Side-chain swaps in a minibinder against a DUF6883 domain

The binder covers a mixed surface of helix, strand and loop on a bacterial DUF6883 domain-containing protein. Lysines and an arginine lie beside tyrosine and small hydrophobic side chains, so the site offers both positive charge and nonpolar area. Nothing here is measured: the structures and the effects on binding all come from computational prediction.

Target sequence: MYSIISTQNSCHEPMAFLAQDAIIAEEKLTKYLLVPLPKDDKSKFLARAGYTLDNWQQLEQDLRTQVLTQPAEQIEITRYGQKYAIRACLRGINGVELNILTIWIVANNTTKFVTLVPDQGGNL

Starting binder, 74 residues: QKKRIEKKFRKLEKMAESDDPATRREFIYYFIELLDELEEIGFDKKIIREAREYIFLDGDPQRKEFRRLFKAFQ

Here is the predicted structure of the unmutated complex.
Amino acid sequence: MYSIISTQNSCHEPMAFLAQDAIIAEEKLTKYLLVPLPKDDKSKFLARAGYTLDNWQQLEQDLRTQVLTQPAEQIEITRYGQKYAIRACLRGINGVELNILTIWIVANNTTKFVTLVPDQGGNL
Amino acid sequence: QKKRIEKKFRKLEKMAESDDPATRREFIYYFIELLDELEEIGFDKKIIREAREYIFLDGDPQRKEFRRLFKAFQ
């Protein structure tokens, strides 16, 4: 009986694939990631790849198809569930590629997108 | 400076109690501004990071994260 196909990142940390039906909240994209903020602004970074409020649906789709499909690294348990990280190269609307670290939480058989940051290559 | 920041916490506390959608949007906006200000003065980085990560999971995390932050400030 075969139940799971794992990506082999063999010696370092637990790797898993998260549910493809993960919730990527519209408000996370339209009220946080793609909104200019005085600090912790992610909108300028995402705009380098062509993402704006006008095309937020494409960002959701690209996170789902390019990022959520990659192996996830288990990080820590939190008060809202088990946190996972996915490092990925996100190719945007204009063809520019962004190196990102995305954070996801799993609880009660539900996976939810938490945030993304530029991937500086540091440890989790 | 602590008294000014406490006033902002008290305003947000009232907004967090509302179920009005426009007030909830204003709450999120001003909560993010408060987080920025607290980070600038060197407040607890872990609490700030977690608040930024969790506030859009659903309505309850928004209120819960605000209360955690306010408790830590007091």

At the start, binder helix 3 supplies E50, which forms a salt bridge with target R79; E53, which has a backbone hydrogen bond with target K28; and Y54, which rests on target R79, Y80 and I105. In the following loop, binder F56 lies against target E27, K28 and K31, while binder L57 and D58 meet target K112. Binder P61, E65 and R68, in helix 4, gather around target R79 and Y80. Each variant is made from the best design so far, called the reference, and compared with it.

1. Swap in R25->Q and Y54->L, and the binder ends up weaker in the prediction. In the reference, binder R25 in helix 2 has no lasting contact with the target, whereas the Y54 ring covers target R79, Y80 and I105. The variant cannot be placed reliably, so its contacts are unknown. Leucine may be too small to replace the ring, but the effects of the two swaps cannot be separated. Neither is kept.

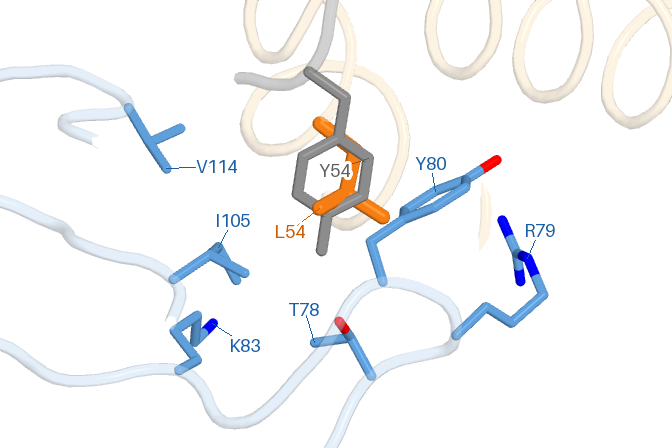
Binder Y54->L beside target T78, R79, Y80, K83, I105 and V114, with the old side chain in gray, the new one in orange and target residues in blue. In every panel, a dashed line is a polar contact in that particular model; some don't hold up in repeat predictions, and the text doesn't count them.

2. The binder with E53->D is predicted to underperform the reference. Besides its backbone hydrogen bond with target K28, binder E53 leans on target V114 and T115. Aspartate keeps the charge but is one methylene shorter, which suggests that reach matters here, although the variant's position is too uncertain to confirm it. E53 stays.

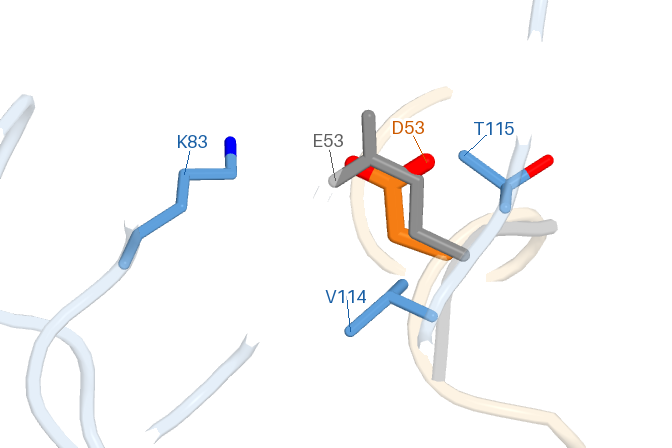
Binder E53->D with target K83, V114 and T115.

3. Here F56->I is examined. Modelled binding to the target is diminished by it. The ring of binder F56 lies against target E27, K28 and K31, charged residues whose long carbon stems can support a flat hydrophobic group. Compact, beta-branched isoleucine probably covers them less well. No dependable bound arrangement emerges, and the swap is dropped.

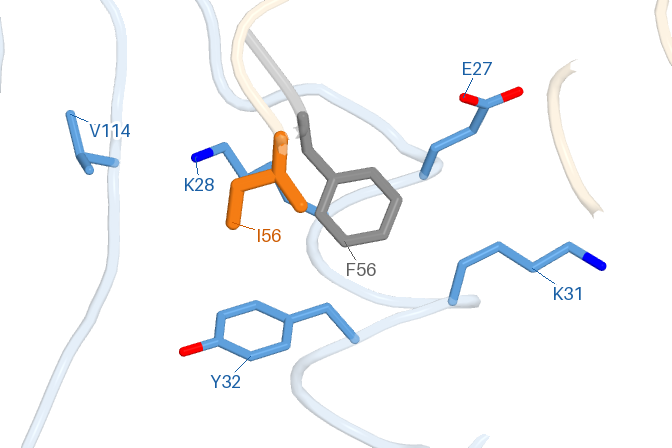
Binder F56->I among target E27, K28, K31, Y32 and V114.

4. Basically, F56->Y pushes predicted binding downward. Tyrosine retains the ring that meets target E27, K28 and K31 in the reference and adds only a hydroxyl. That group may lack room or be costly to take out of water, but the complex is too poorly defined to tell. Aromatic character alone seems insufficient, and F56 remains.

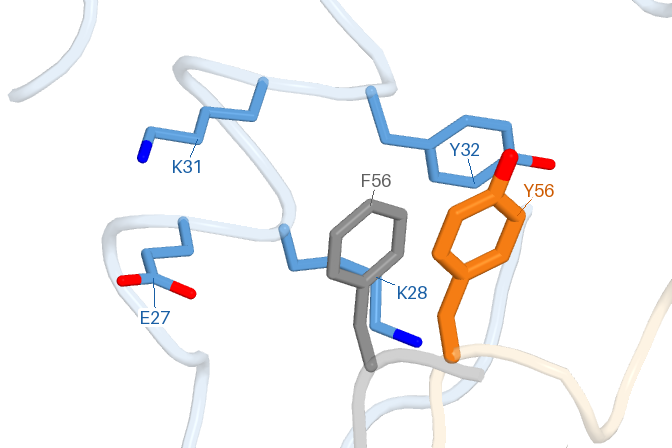
Binder F56->Y with target E27, K28, K31 and Y32.

5. If E65->Q is made, binding to the target is expected to be much poorer. Binder E65 forms a salt bridge with target R79, and it both hydrogen-bonds to and rests against target Y80. Glutamine has nearly the same shape and can still hydrogen-bond, yet the variant finds no settled position. The missing negative charge is the likely cause. The reference is unchanged.

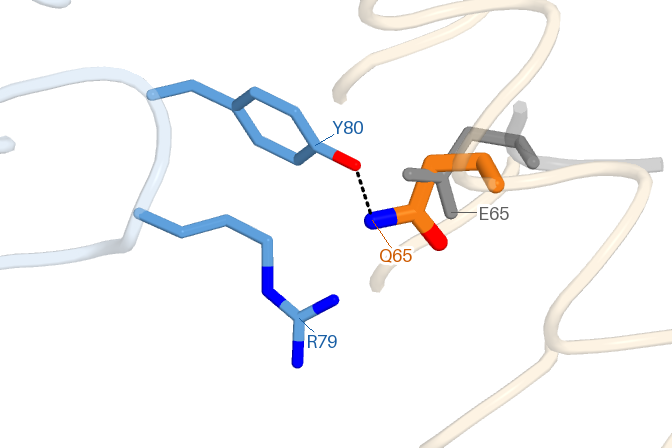
Binder E65->Q next to target R79 and Y80.

6. Swap in R25->G and the modelled binder ends up far weaker. Binder R25 has no persistent partner on the target, and the variant has no trustworthy placement, so contacts do not explain the loss. Glycine is a poor helix former, and one possibility is that it unsettles helix 2 and the fold behind the interface. R25 is retained.

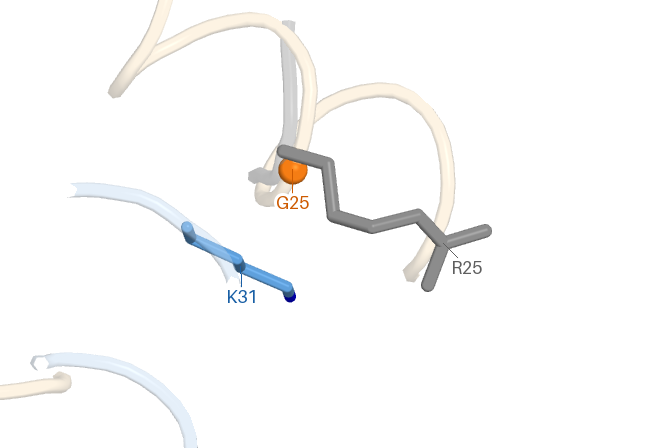
Binder R25->G with target K31, the variant superimposed on the reference pose.

7. The binder with E50->D and Y54->R is predicted to underperform the reference by a wide margin. Both original residues engage target R79, binder E50 through charge and Y54 through packing. Aspartate may fall short of the salt bridge, and arginine would bring positive charge close to target R79 and K83. Either could do the damage, and the variant's binding mode is unresolved. Both swaps are discarded.

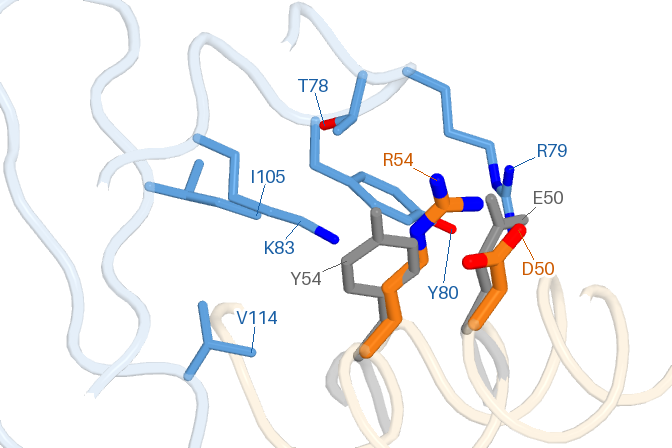
Binder Y54->R and E50->D, overlaid on the reference pose, with target T78, R79, Y80, K83, I105 and V114.

8. Here F56->L is examined. Computed binding is sharply diminished by it. Leucine is hydrophobic and, unlike isoleucine, unbranched at the beta carbon, but it too leaves the binder without a convincing fit. Taken with the other swaps at this position, this suggests that target E27, K28 and K31 suit a flat ring with no polar tip. F56 stays.

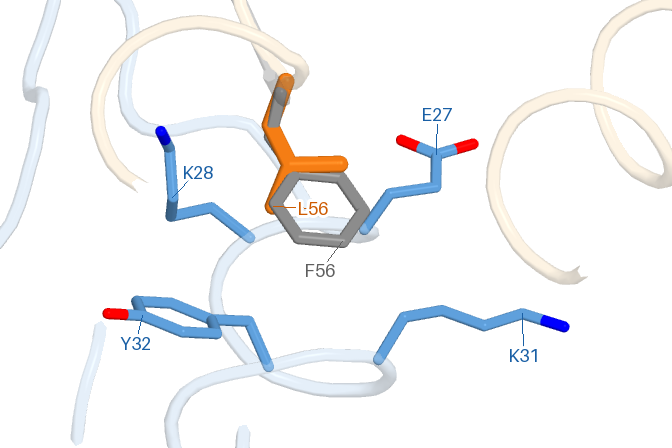
Binder F56->L beside target E27, K28, K31 and Y32.

9. Together, I32->E and E50->Q push predicted binding steeply downward. Binder I32, in helix 2, makes no consistent target contact in the reference, while E50 pairs with target R79. Glutamine cannot form that salt bridge, and a charge in place of isoleucine could disturb the binder's own packing. With no reliable complex to inspect, the loss cannot be assigned to either swap. The starting design is still the reference.

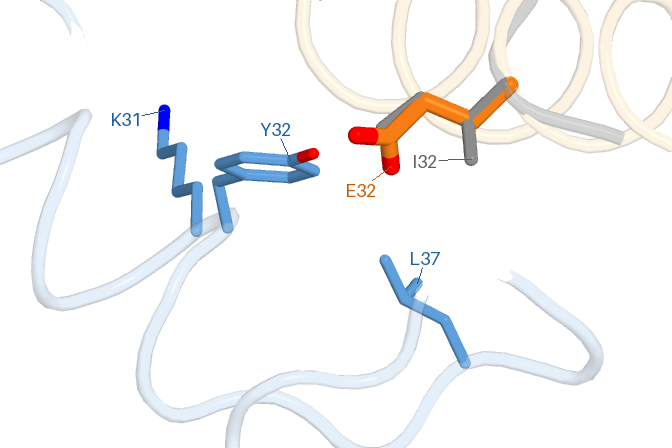
Binder I32->E with target K31, Y32 and L37, the variant placed on the reference pose.

10. If P61->A is made, binding to the target is expected to be much better. Binder residue 61, at the beginning of helix 4, touches target Y80 as either proline or alanine, so its contacts do not account for the gain. Removing the proline ring frees the backbone and may let this helix and the preceding loop sit more comfortably on the target. This variant becomes the reference.

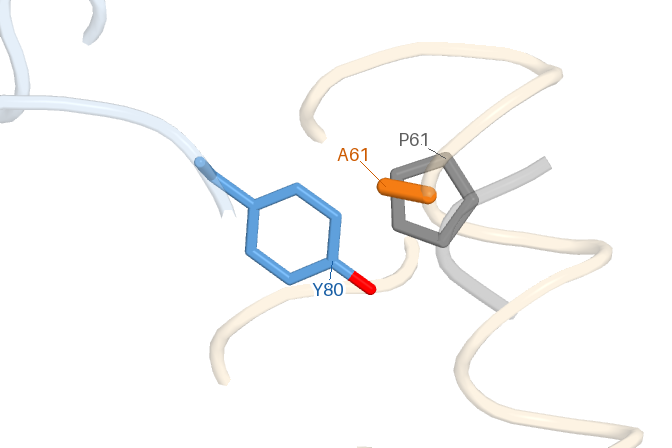
Binder P61->A against target Y80.

11. Swap in F56->L, now alongside A61, and the binder ends up far weaker than the new reference in the prediction. Leucine contacts target K28 and Y32 and makes a backbone hydrogen bond with K28, but gives up target E27 and K31. The whole binder shifts: its E53 gains a salt bridge with target K83, while its R52 loses hold of target K28, Y32 and L37. The phenyl ring appears to help set the binder's position, and it is kept.

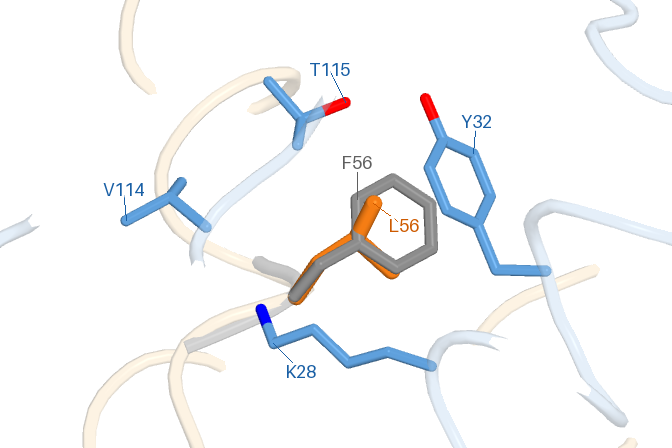
Binder F56->L with target K28, Y32, V114 and T115, the reference binder superimposed on the new pose.

12. The binder with E65->Y and R68->W is computed to fall far short of the reference. Replacing binder R68 removes a positive charge close to target R79, but replacing E65 removes an acid that pairs with that same arginine. Two bulky rings might also crowd target R79 and Y80. The variant's placement is uncertain, and although the result agrees with variant 5, it does not isolate either swap. Neither goes forward.

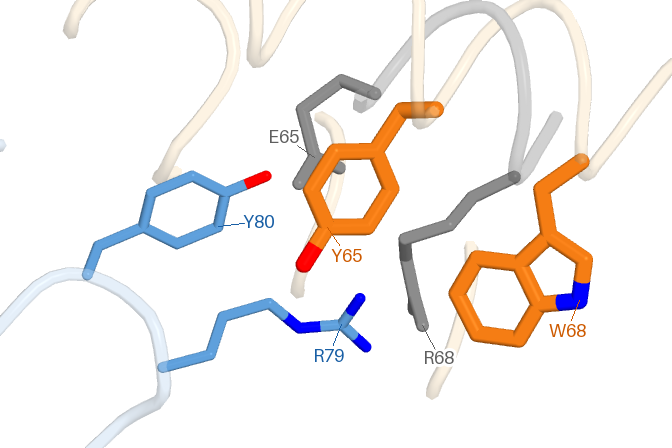
Binder E65->Y and R68->W near target R79 and Y80.

13. Here K45->E and K64->E are examined. Predicted binding is enhanced by the pair. Binder K45, in helix 3, only grazes target D40, whereas E45 lies against target K39 and forms a salt bridge with it. Binder residue 64 touches target Y80 before and after, and binder E39 moves from target K39 to P38. The new salt bridge is a plausible contributor, as is a more negative binder facing a basic surface, but the credit belongs to the two swaps jointly. Both enter the reference.

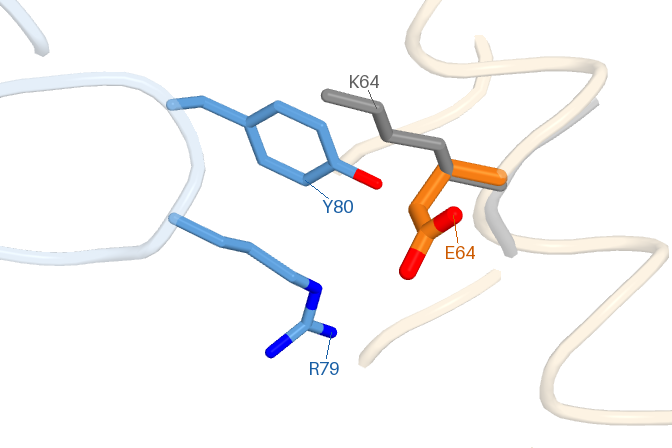
Binder K64->E beside target R79 and Y80.

14. In combination, L57->Y and E64->V push modelled binding a long way downward. Binder L57 sits against target Y80 and K112, with a backbone hydrogen bond to K112. Tyrosine instead contacts target Y80, I105 and V114 and has a backbone hydrogen bond with target K28, while binder V64 scarcely reaches Y80. The binder moves, bringing its Y29 and I32 onto the target loop around P38 but breaking the salt bridge between binder E45 and target K39. The added packing apparently does not repay what is lost, and both swaps are dropped.

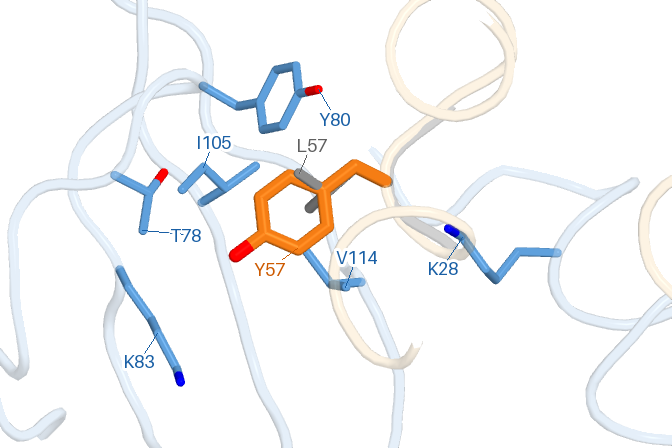
Binder L57->Y with target K28, T78, Y80, K83, I105 and V114, the reference binder overlaid on the new pose.

15. If L57->E is made, binding is expected to be much poorer. The glutamate forms salt bridges with target K28 and K112, but the leucine's packing on target Y80 and K112 disappears, along with its backbone hydrogen bond. Elsewhere, binder Y54 parts from target R79, and binder E64 from target Y80. Ion pairs with flexible lysines seem a poor exchange for a fitted nonpolar side chain, even on a basic surface. L57 stays.

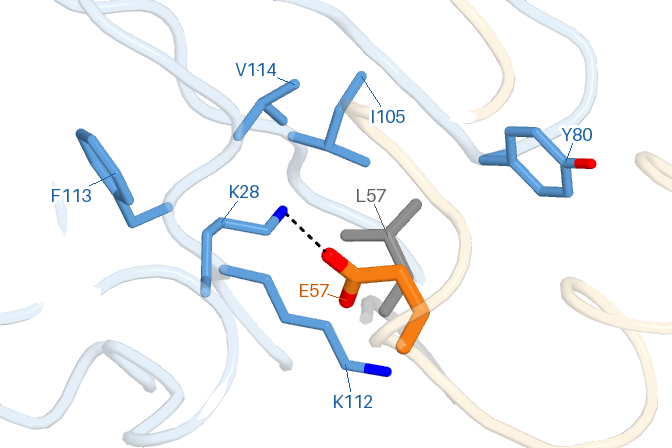
Binder L57->E among target K28, Y80, I105, K112, F113 and V114.

16. Swap in E65->W and predicted binding ends up far weaker. Tryptophan still hydrogen-bonds to target Y80, but no longer packs against it or pairs with target R79. Binder E64 takes over a salt bridge to R79 and a hydrogen bond to Y80, yet binder E50 and Y54 both lose their contact with R79. As in the other variants at position 65, the acid seems important, and one next door does not appear to substitute. The swap is rejected.

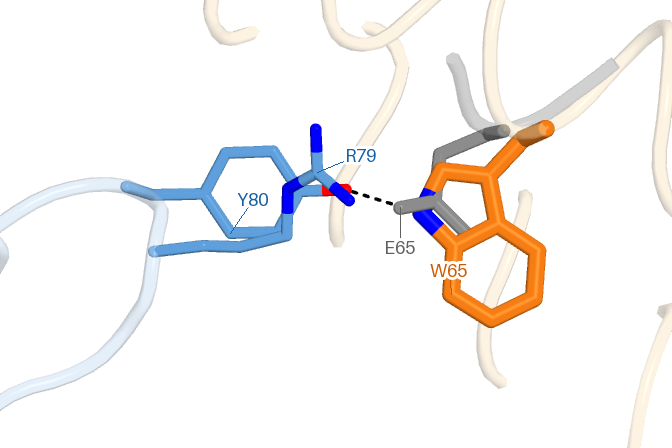
Binder E65->W with target R79 and Y80.

17. The binder with Y54->I is predicted to underperform the reference badly. In the reference, binder Y54 spans target R79, Y80, I105 and V114, linking a loop to the hydrophobic face of the strands. With isoleucine, no well-defined complex is obtained. Loss of the broad ring is the likely reason, which also fits the paired swaps that put leucine or arginine here. Y54 remains.

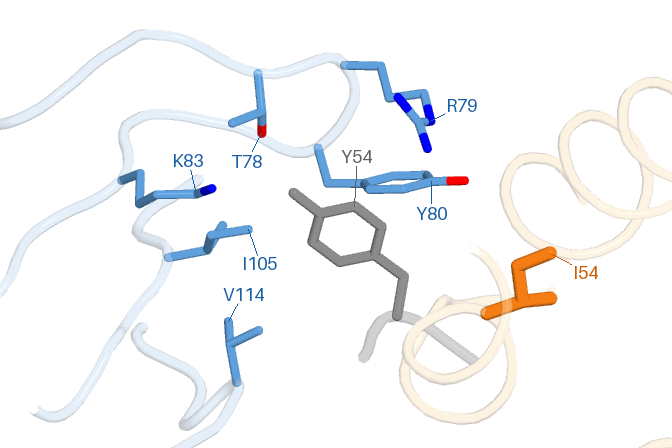
Binder Y54->I, laid over the reference pose, with target T78, R79, Y80, K83, I105 and V114.

18. Basically, E39->S pushes computed binding upward. Binder residue 39, in helix 2, touches target P38 in both forms, and with serine the neighbouring binder E40 reaches P38 as well. A small, neutral side chain may let the helix approach this loop more closely, and it removes a negative charge from the vicinity of target D40. The swap is carried forward.

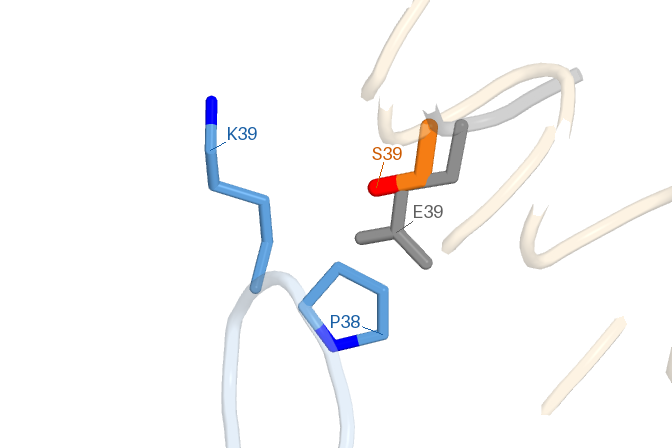
Binder E39->S beside target P38 and K39.

The best design overall is variant 18, which carries E39->S, K45->E, P61->A and K64->E. It is predicted to bind far better than the starting design, and its interface is modelled with confidence.

Final binder: QKKRIEKKFRKLEKMAESDDPATRREFIYYFIELLDELSEIGFDEKIIREAREYIFLDGDAQREEFRRLFKAFQ

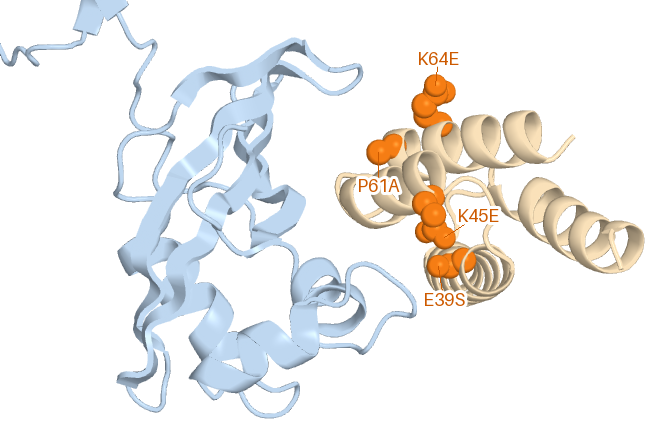
The whole final complex, with the target in pale blue, the binder in pale orange and the side chains that differ from the start as orange spheres.

For this target, the predictions favor a nonpolar centre flanked by acids. In the centre, they prefer binder Y54 across target R79, Y80, I105 and V114, binder F56 against target E27, K28 and K31, and binder L57 on target Y80 and K112. Among the acids, the evidence is clearest for binder E65, which engages target R79 and Y80, and for the full length of glutamate at binder position 53. Binder E50 and D58 pair with target R79 and K112 respectively, although E50 is changed only alongside other swaps and D58 is untested.

The predicted gains lie around that centre: alanine in place of proline at binder position 61, glutamates at 45 and 64 taken together, and a small serine at 39 facing target P38. The predictions disfavor aliphatic replacements for the rings at binder positions 54 and 56, a hydroxyl on the ring at 56, an acid at 57, loss of the charge at 65, and glycine at 25, even though that position has no steady hold on the target.